Side-chain requirements of a minibinder against an RsbRD N-terminal domain protein

A protein surface that mixes hydrophobic and charged groups poses a double problem: a binder must bury the nonpolar side chains while compensating any polar group that it strips of water. The target here, the RsbT co-antagonist protein RsbRD N-terminal domain-containing protein from Pseudomonadota, presents such a surface across its helices and a charged loop. Every structure and binding outcome described below is a computational prediction rather than a measurement.

The target sequence is: MYLKEDQVSKWVKGNASAAEFLHMVINISHVWDDLIDKDKSLEDEAVNQCFFDALVRLPRNEFYRKNFDHLNSIMMNSISNWLIATDMEREGGELQLNIAFILRSSYVDLITQSALLIGGQAWASQVGKEVRKLTHHERYEGYLRTLDEEKKARQAAAR

The starting binder, of 83 residues, is: RRRRHGGGSSVDEILDELEDDIIRNLLTALLAAAFALNGAIIAKSSGVANSPVSKAYVSMMLDIAEDALKKAEEKMKEYDAIS

In silico complex, binder last:
């Protein structure tokens, strides 16, 4: 998912620590996904930034520390859903791919929950709809095409 | 490290893929361990080290790290057997 700085800042009503938290976790999630997806290239600078964020910046972030148990509950759910989605993608089948299409982006719920913590439920509902529409701008057919192309690339490299 | 395209199959390409798998699994283990460390440090400093959420979070991250290390070790054995 591609996010602009002003969009994230709007969603957390200008809370700089919350915006920093979300940017770090979203970037980490993309690198983590690339680690698992063998047909993606790994850029050294992206990996280095990911570990700096995870080891140095994230544990010092005030928004994360203040809301630790709440945000970690969402992080556990997001990681669990991502692992389930990865298994379903590998299993295959129309139903499994439909479910995986939604579950694999569960980290987006950190944005919605951050908006809840800052601006309340009505604001979280507005943010949640906006961020989910942005996240799923790629149609389901495009998602399936991308997975098929990645599978073919892996099979060709393995020959 | 970039993935290669278009090359023919060979023992060298198999070994390169195994090396890439080893590295990717080691990086996954390190990342999960970093999250476990964050959980333990912040829980201790915040006085919630015994909360069910903090315990579950650290346990989940350690399980993920252990599984990734096992996969890296399996790939290392496969690499050694071929090379």
């Amino acid at each position: 998912m591609y996010l602009k700085e002003d969009q994230v800042s709007k969603w957390v009503k200008g809370n700089a620590s919350a915006a920093e938290f979300l940017h770090m976790v979203i970037n980490i999630s993309h690198v983590w996904d690339d680690l698992i997806d063998k047909d993606k290239s790994l850029e050294d600078e992206a990996v280095n930034q990911c570990f700096f964020d995870a080891l140095v910046r994230l544990p010092r972030n005030e928004f994360y520390r203040k809301n630790f148990d709440h945000l970690n509950s969402i992080m556990m759910n997001s990681i669990s859903n991502w692992l389930i989605a990865t298994d379903m993608e590998r299993e295959g089948g129309e139903l499994q791919l439909n479910i995986a299409f939604i579950l694999r982006s569960s980290y987006v719920d950190l944005i919605t929950q951050s908006a809840l913590l800052i601006g309340g439920q009505a604001w979280a509902s507005q943010v949640g709809k906006e961020v989910r529409k942005l996240t799923h701008h790629e149609r389901y057919e495009g998602y399936l095409r991308t997975l098929d192309e990645e599978k073919k690339a892996r099979q060709a490299a393995a020959r | 490290r970039r993935r290669r395209h278009g090359g023919g199959s060979s023992v060298d390409e198999i070994l390169d893929e195994l090396e890439d798998d080893i590295i990717r699994n080691l990086l996954t283990a390190l990342l999960a361990a970093a999250f476990a460390l964050n959980g333990a440090i912040i829980a201790k400093s915040s006085g919630v080290a015994n909360s069910p959420v903090s315990k579950a979070y650290v346990s989940m991250m350690l399980d993920i790290a252990e599984d990734a290390l096992k996969k890296a070790e399996e790939k290392m054995k496969e690499y050694d057997a071929i090379s």

The binder meets the target with two helices and the loop between them. Each mutant is built on, and compared with, the best design so far, called the reference. Edits always refer to binder residues.

The first mutant combines H5→G and S9→D in the N-terminal loop, where neither original residue holds a steady contact with the target. The pair is predicted to be neutral. Glycine and aspartate are equally unengaged, so the added flexibility and charge probably fall outside the interface.

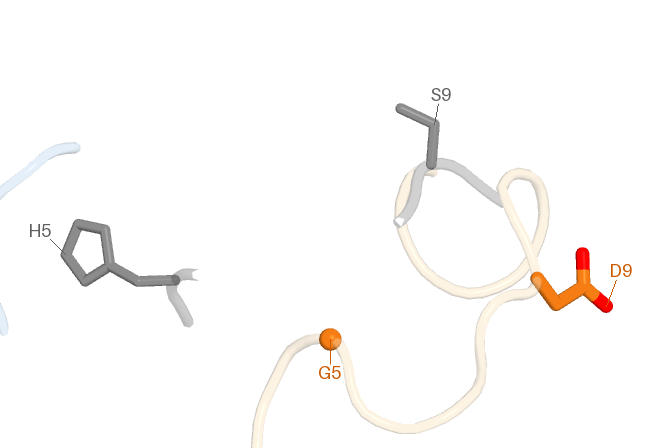
H5→G and S9→D, with the old binder laid onto the new pose, old side chains gray and new ones orange; target residues, blue elsewhere, are too distant to be drawn. Dashes in these pictures mark polar contacts in a single prediction; the text follows the consensus of the predictions, so the two can differ.

S46→A removes a hydroxyl from a first-helix residue that grazes target R65. Predicted binding is essentially unchanged. Alanine makes no lasting contact, which suggests that the serine contributes little.

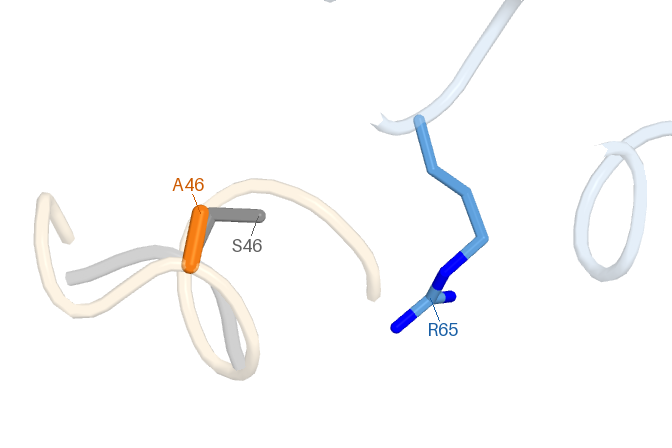
S46→A beside target R65.

H5→R is next paired with V48→T, which alters a connecting-loop valine at the fringe of target F68 and D69. The computed effect is negligible. Arginine, like the histidine, finds no partner, while threonine, close to valine in shape, keeps the same marginal contacts. Elsewhere, binder F35 picks up target L58.

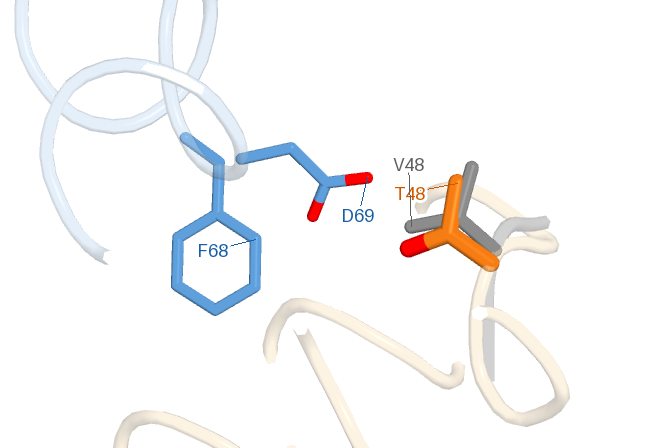
V48→T with target F68 and D69.

G8→V puts a branched side chain on an N-terminal residue with no stable target contact. This edit is predicted to be neutral, leaving the starting design as the reference. Valine also fails to engage the target, consistent with this stretch lying away from the site.

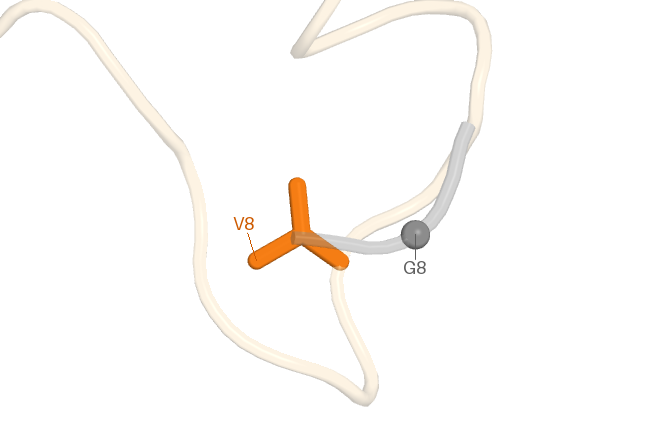
G8→V, with the old binder laid onto the new pose and no target residue near enough to show.

V48→W and V53→H replace two valines with aromatic residues. The first only brushes target F68 and D69, whereas the second, in the second helix, rests against D69. Together the edits are computed to be unfavorable. Tryptophan finds no steady contact, and histidine merely skims target D69, S73 and M76. Binder S54 loses its hydrogen bond to D69, and packing on target K38 and P59 is reduced, although binder F35 again reaches target L58. The larger rings may unsettle the region around the connecting loop, but neither can be blamed alone.

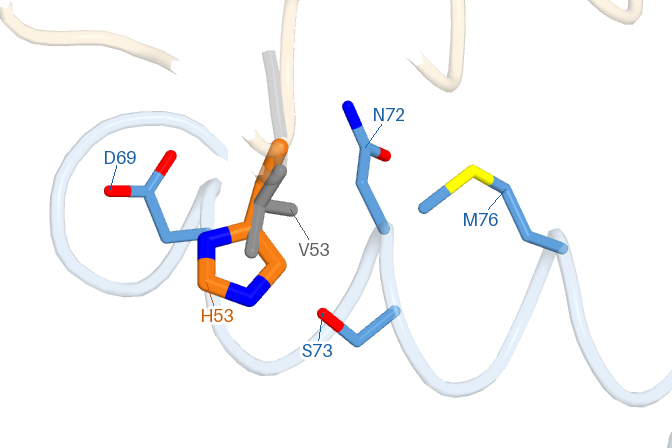
V53→H among target D69, N72, S73 and M76.

A32→F enlarges a first-helix alanine that lies against target W32. The edit is predicted to boost binding, and this mutant becomes the reference. Phenylalanine keeps the same partner and plausibly covers more of the broad indole than a methyl group can. Its neighbors adjust: binder L31 and F35 leave target W32, and F35 also exchanges target M75 for L58. That L58 contact appears in earlier mutants without benefit, making the aromatic pairing the likelier explanation.

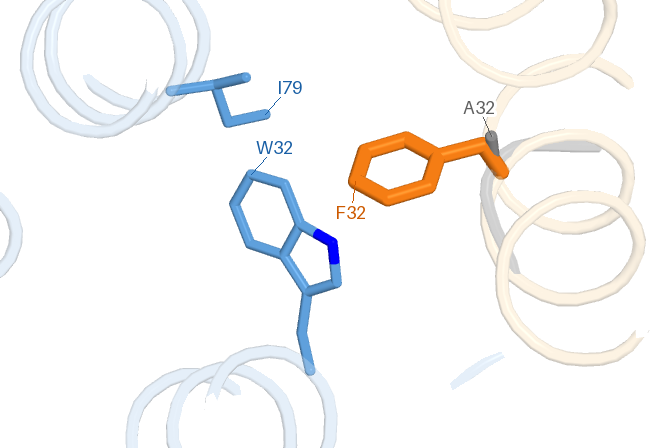
A32→F with target W32 and I79.

In the second helix, A56→Y and Y57→K change an alanine touching target M76 and a tyrosine lying across target N72, M75 and M76. The combination is predicted to be strongly deleterious. No reliable bound arrangement emerges, so new contacts cannot be assigned. Burying a lysine charge beside the methionines could be costly, as could crowding at position 56.

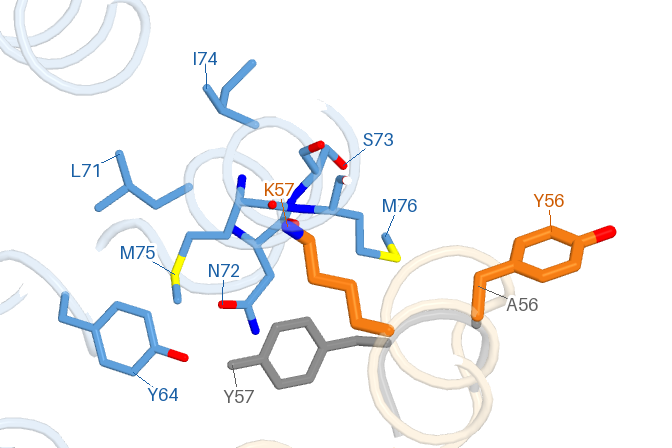
A56→Y and Y57→K, laid onto the reference pose near target residues including N72, M75 and M76.

F32→H and A33→L alter the binder's partner for target W32 and an adjacent alanine without steady contacts. Computed binding is greatly diminished. Histidine still meets W32, now joined by binder L31 and I64, while the new leucine stays unengaged and binder M60 loses target S80. These contacts hardly explain so large a decline. The more polar imidazole may suit the indole poorly, or the leucine may disturb the binder's own packing.

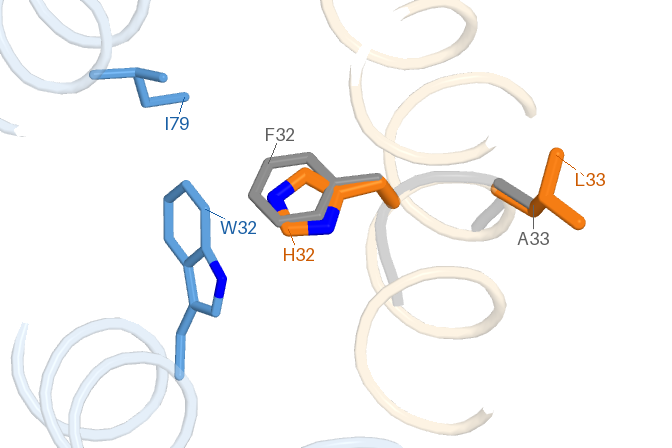
F32→H and A33→L with target W32 and I79.

R1→D and Y57→D introduce acids in place of an arginine that grazes target S41 and the tyrosine covering target N72, M75 and M76. The result is computed to be highly unfavorable, and the binder cannot be placed with confidence. Since the arginine is peripheral, the more plausible cause is a carboxylate facing a largely nonpolar patch, though the edits are not separated.

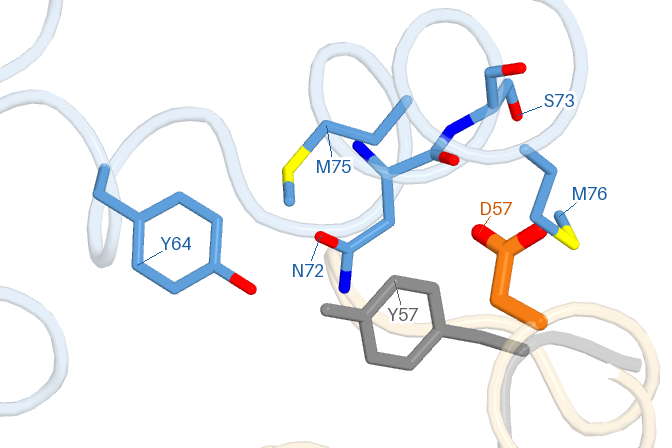
Y57→D, laid onto the reference pose beside target Y64, N72, S73, M75 and M76.

The same two residues, with the same original contacts, are then changed by R1→Q and Y57→L. This mutant is predicted to diminish binding, though less severely. Glutamine has no steady partner, and leucine contacts target F68, N72 and M76 but not M75. Binder S51 and S54 both lose their hydrogen bonds to target D69. All three mutants at position 57 carry a second edit, but they fit the view that hydrophobicity preserves docking there and that tyrosine's longer, flat side chain fits better still.

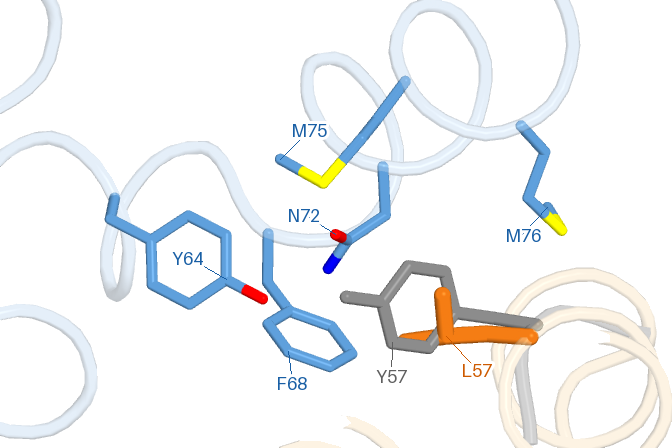
Y57→L with target Y64, F68, N72, M75 and M76.

F35→V shortens a first-helix residue seated on target I28, A54 and L58, while S51→E replaces a loop serine hydrogen-bonded to target D69. The pair is predicted to be deleterious. Valine scarcely reaches A54, and glutamate stays at the edge of D69 without the hydrogen bond. Elsewhere, packing is gained on target L35 and F68 and lost on S80. An underfilled hydrophobic patch and repulsion between carboxylates are both reasonable explanations.

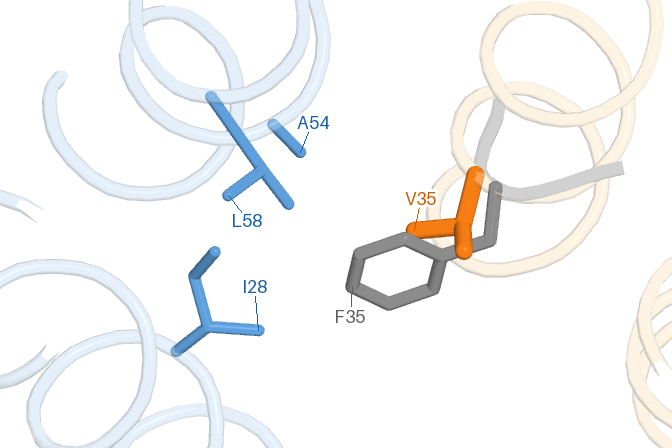
F35→V facing target I28, A54 and L58.

D21→E lengthens the acid that forms a salt bridge with target K38, and L30→I moves the branch point of a side chain resting on target F51. No appreciable change in binding is predicted, and neither edit is kept. Both interactions persist, suggesting some tolerance of shape when the chemistry is conserved.

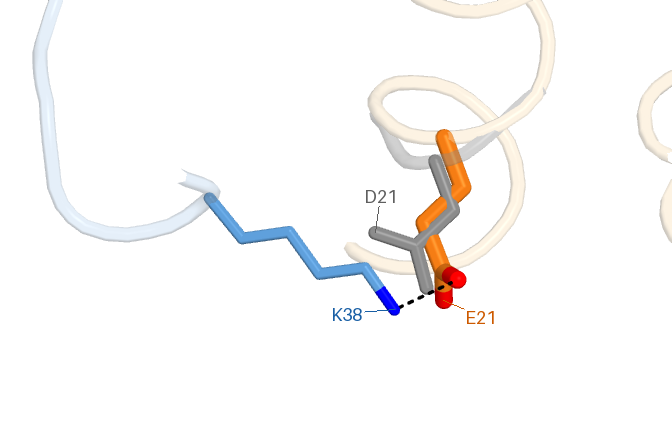
D21→E beside target K38.

N38→F replaces a first-helix amide that hydrogen-bonds to the backbone of target A54 and leans on target P59. The edit is computed to be neutral, so asparagine stays. Phenylalanine lies against target L55 and P59, and the added nonpolar contact may offset the lost hydrogen bond.

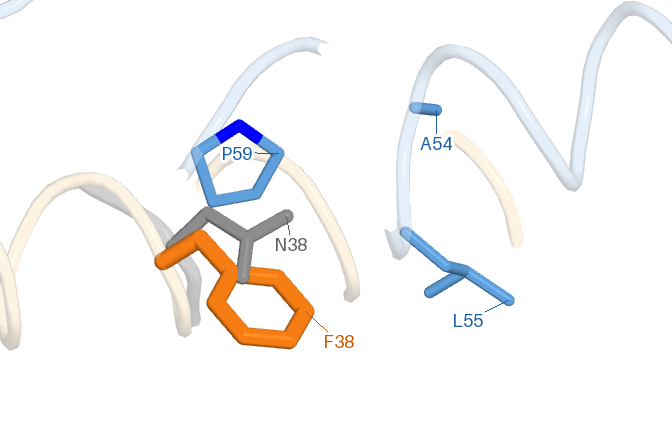
N38→F with target A54, L55 and P59.

S45→E and S46→L change adjacent serines late in the first helix. In the reference, the former hydrogen-bonds to target R65 and the latter has no steady partner. The mutant is predicted to be beneficial and becomes the reference, retaining F32. Glutamate forms a salt bridge with R65, leucine settles against target F68, and binder V48 closes onto the same ring. Charge pairing and hydrophobic burial may both contribute, in unknown shares. The neutral result for S46→A fits this reading, as alanine is probably too short to reach F68.

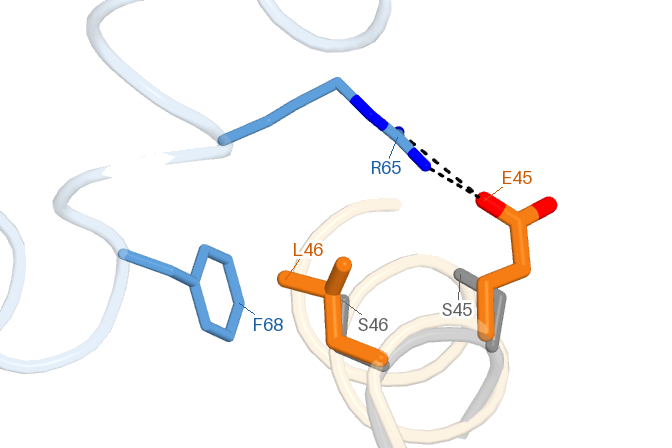
S45→E and S46→L with target R65 and F68.

L27→R and T28→W alter a first-helix leucine that contacts target L35, V47 and F51 and a threonine that lightly touches target W32 and L35. The edits are predicted to diminish binding sharply and are not retained. Arginine keeps L35 and V47 but loses F51. Tryptophan reaches target W32, L35 and W82, and binder F32 gains target I79. Binder R24, however, loses its hydrogen bonds to the backbone of target D34 and K40, along with its packing on L42. The new charge, the added bulk or both may displace R24 at a cost that the extra packing cannot repay.

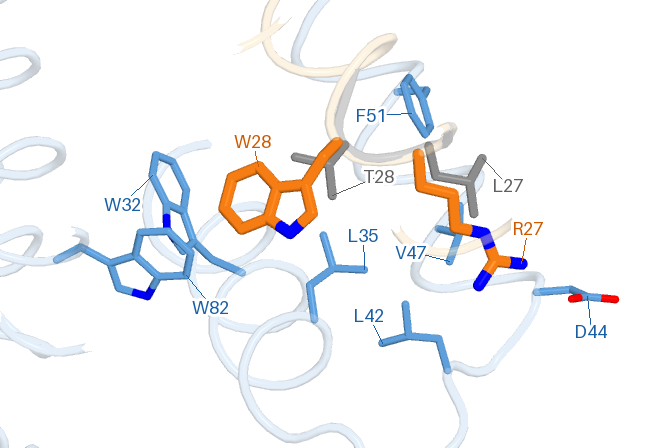
L27→R and T28→W among target residues including W32, L35, L42, V47, F51 and W82.

The best design overall carries A32→F, S45→E and S46→L. It is computed to be far more favorable than the start, and its interface is modelled with confidence.

Its sequence is: RRRRHGGGSSVDEILDELEDDIIRNLLTALLFAAFALNGAIIAKELGVANSPVSKAYVSMMLDIAEDALKKAEEKMKEYDAIS

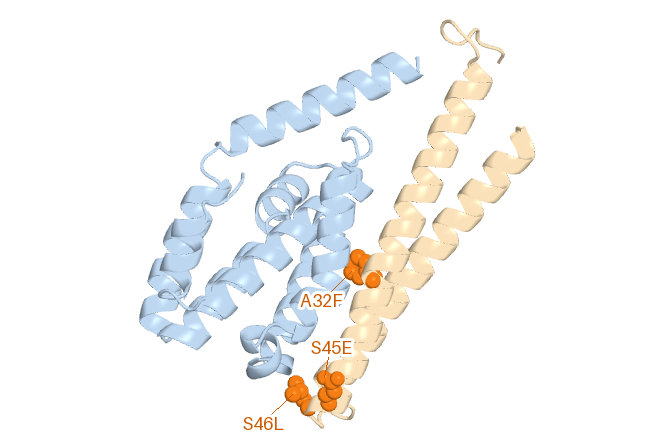
The whole final complex, with the target pale blue, the binder pale orange and side chains that differ from the start as orange spheres.

The predictions favor a binder with large hydrophobic side chains along the center of the interface. Phenylalanine at position 32, against target W32, has the most direct support. Paired edits also point to phenylalanine at 35 for target I28, A54 and L58, tyrosine at 57 for target N72, M75 and M76, leucine at 46 for target F68, and leucine at 27 for target L35, V47 and F51.

Around this core, the favored polar residues are arginine at 24 for the target backbone, an acid at 21 for target K38, glutamate at 45 for target R65, and serines at 51 and 54 for target D69. Position 30 accepts leucine or isoleucine, position 38 accepts asparagine or phenylalanine, and the edits at 5, 8 and 9 make little difference. With the caution that each was tested alongside another edit, the predictions disfavor charge at 27, 51 or 57, histidine at 32, a small residue at 35, and bulky rings at 28, 48, 53 or 56.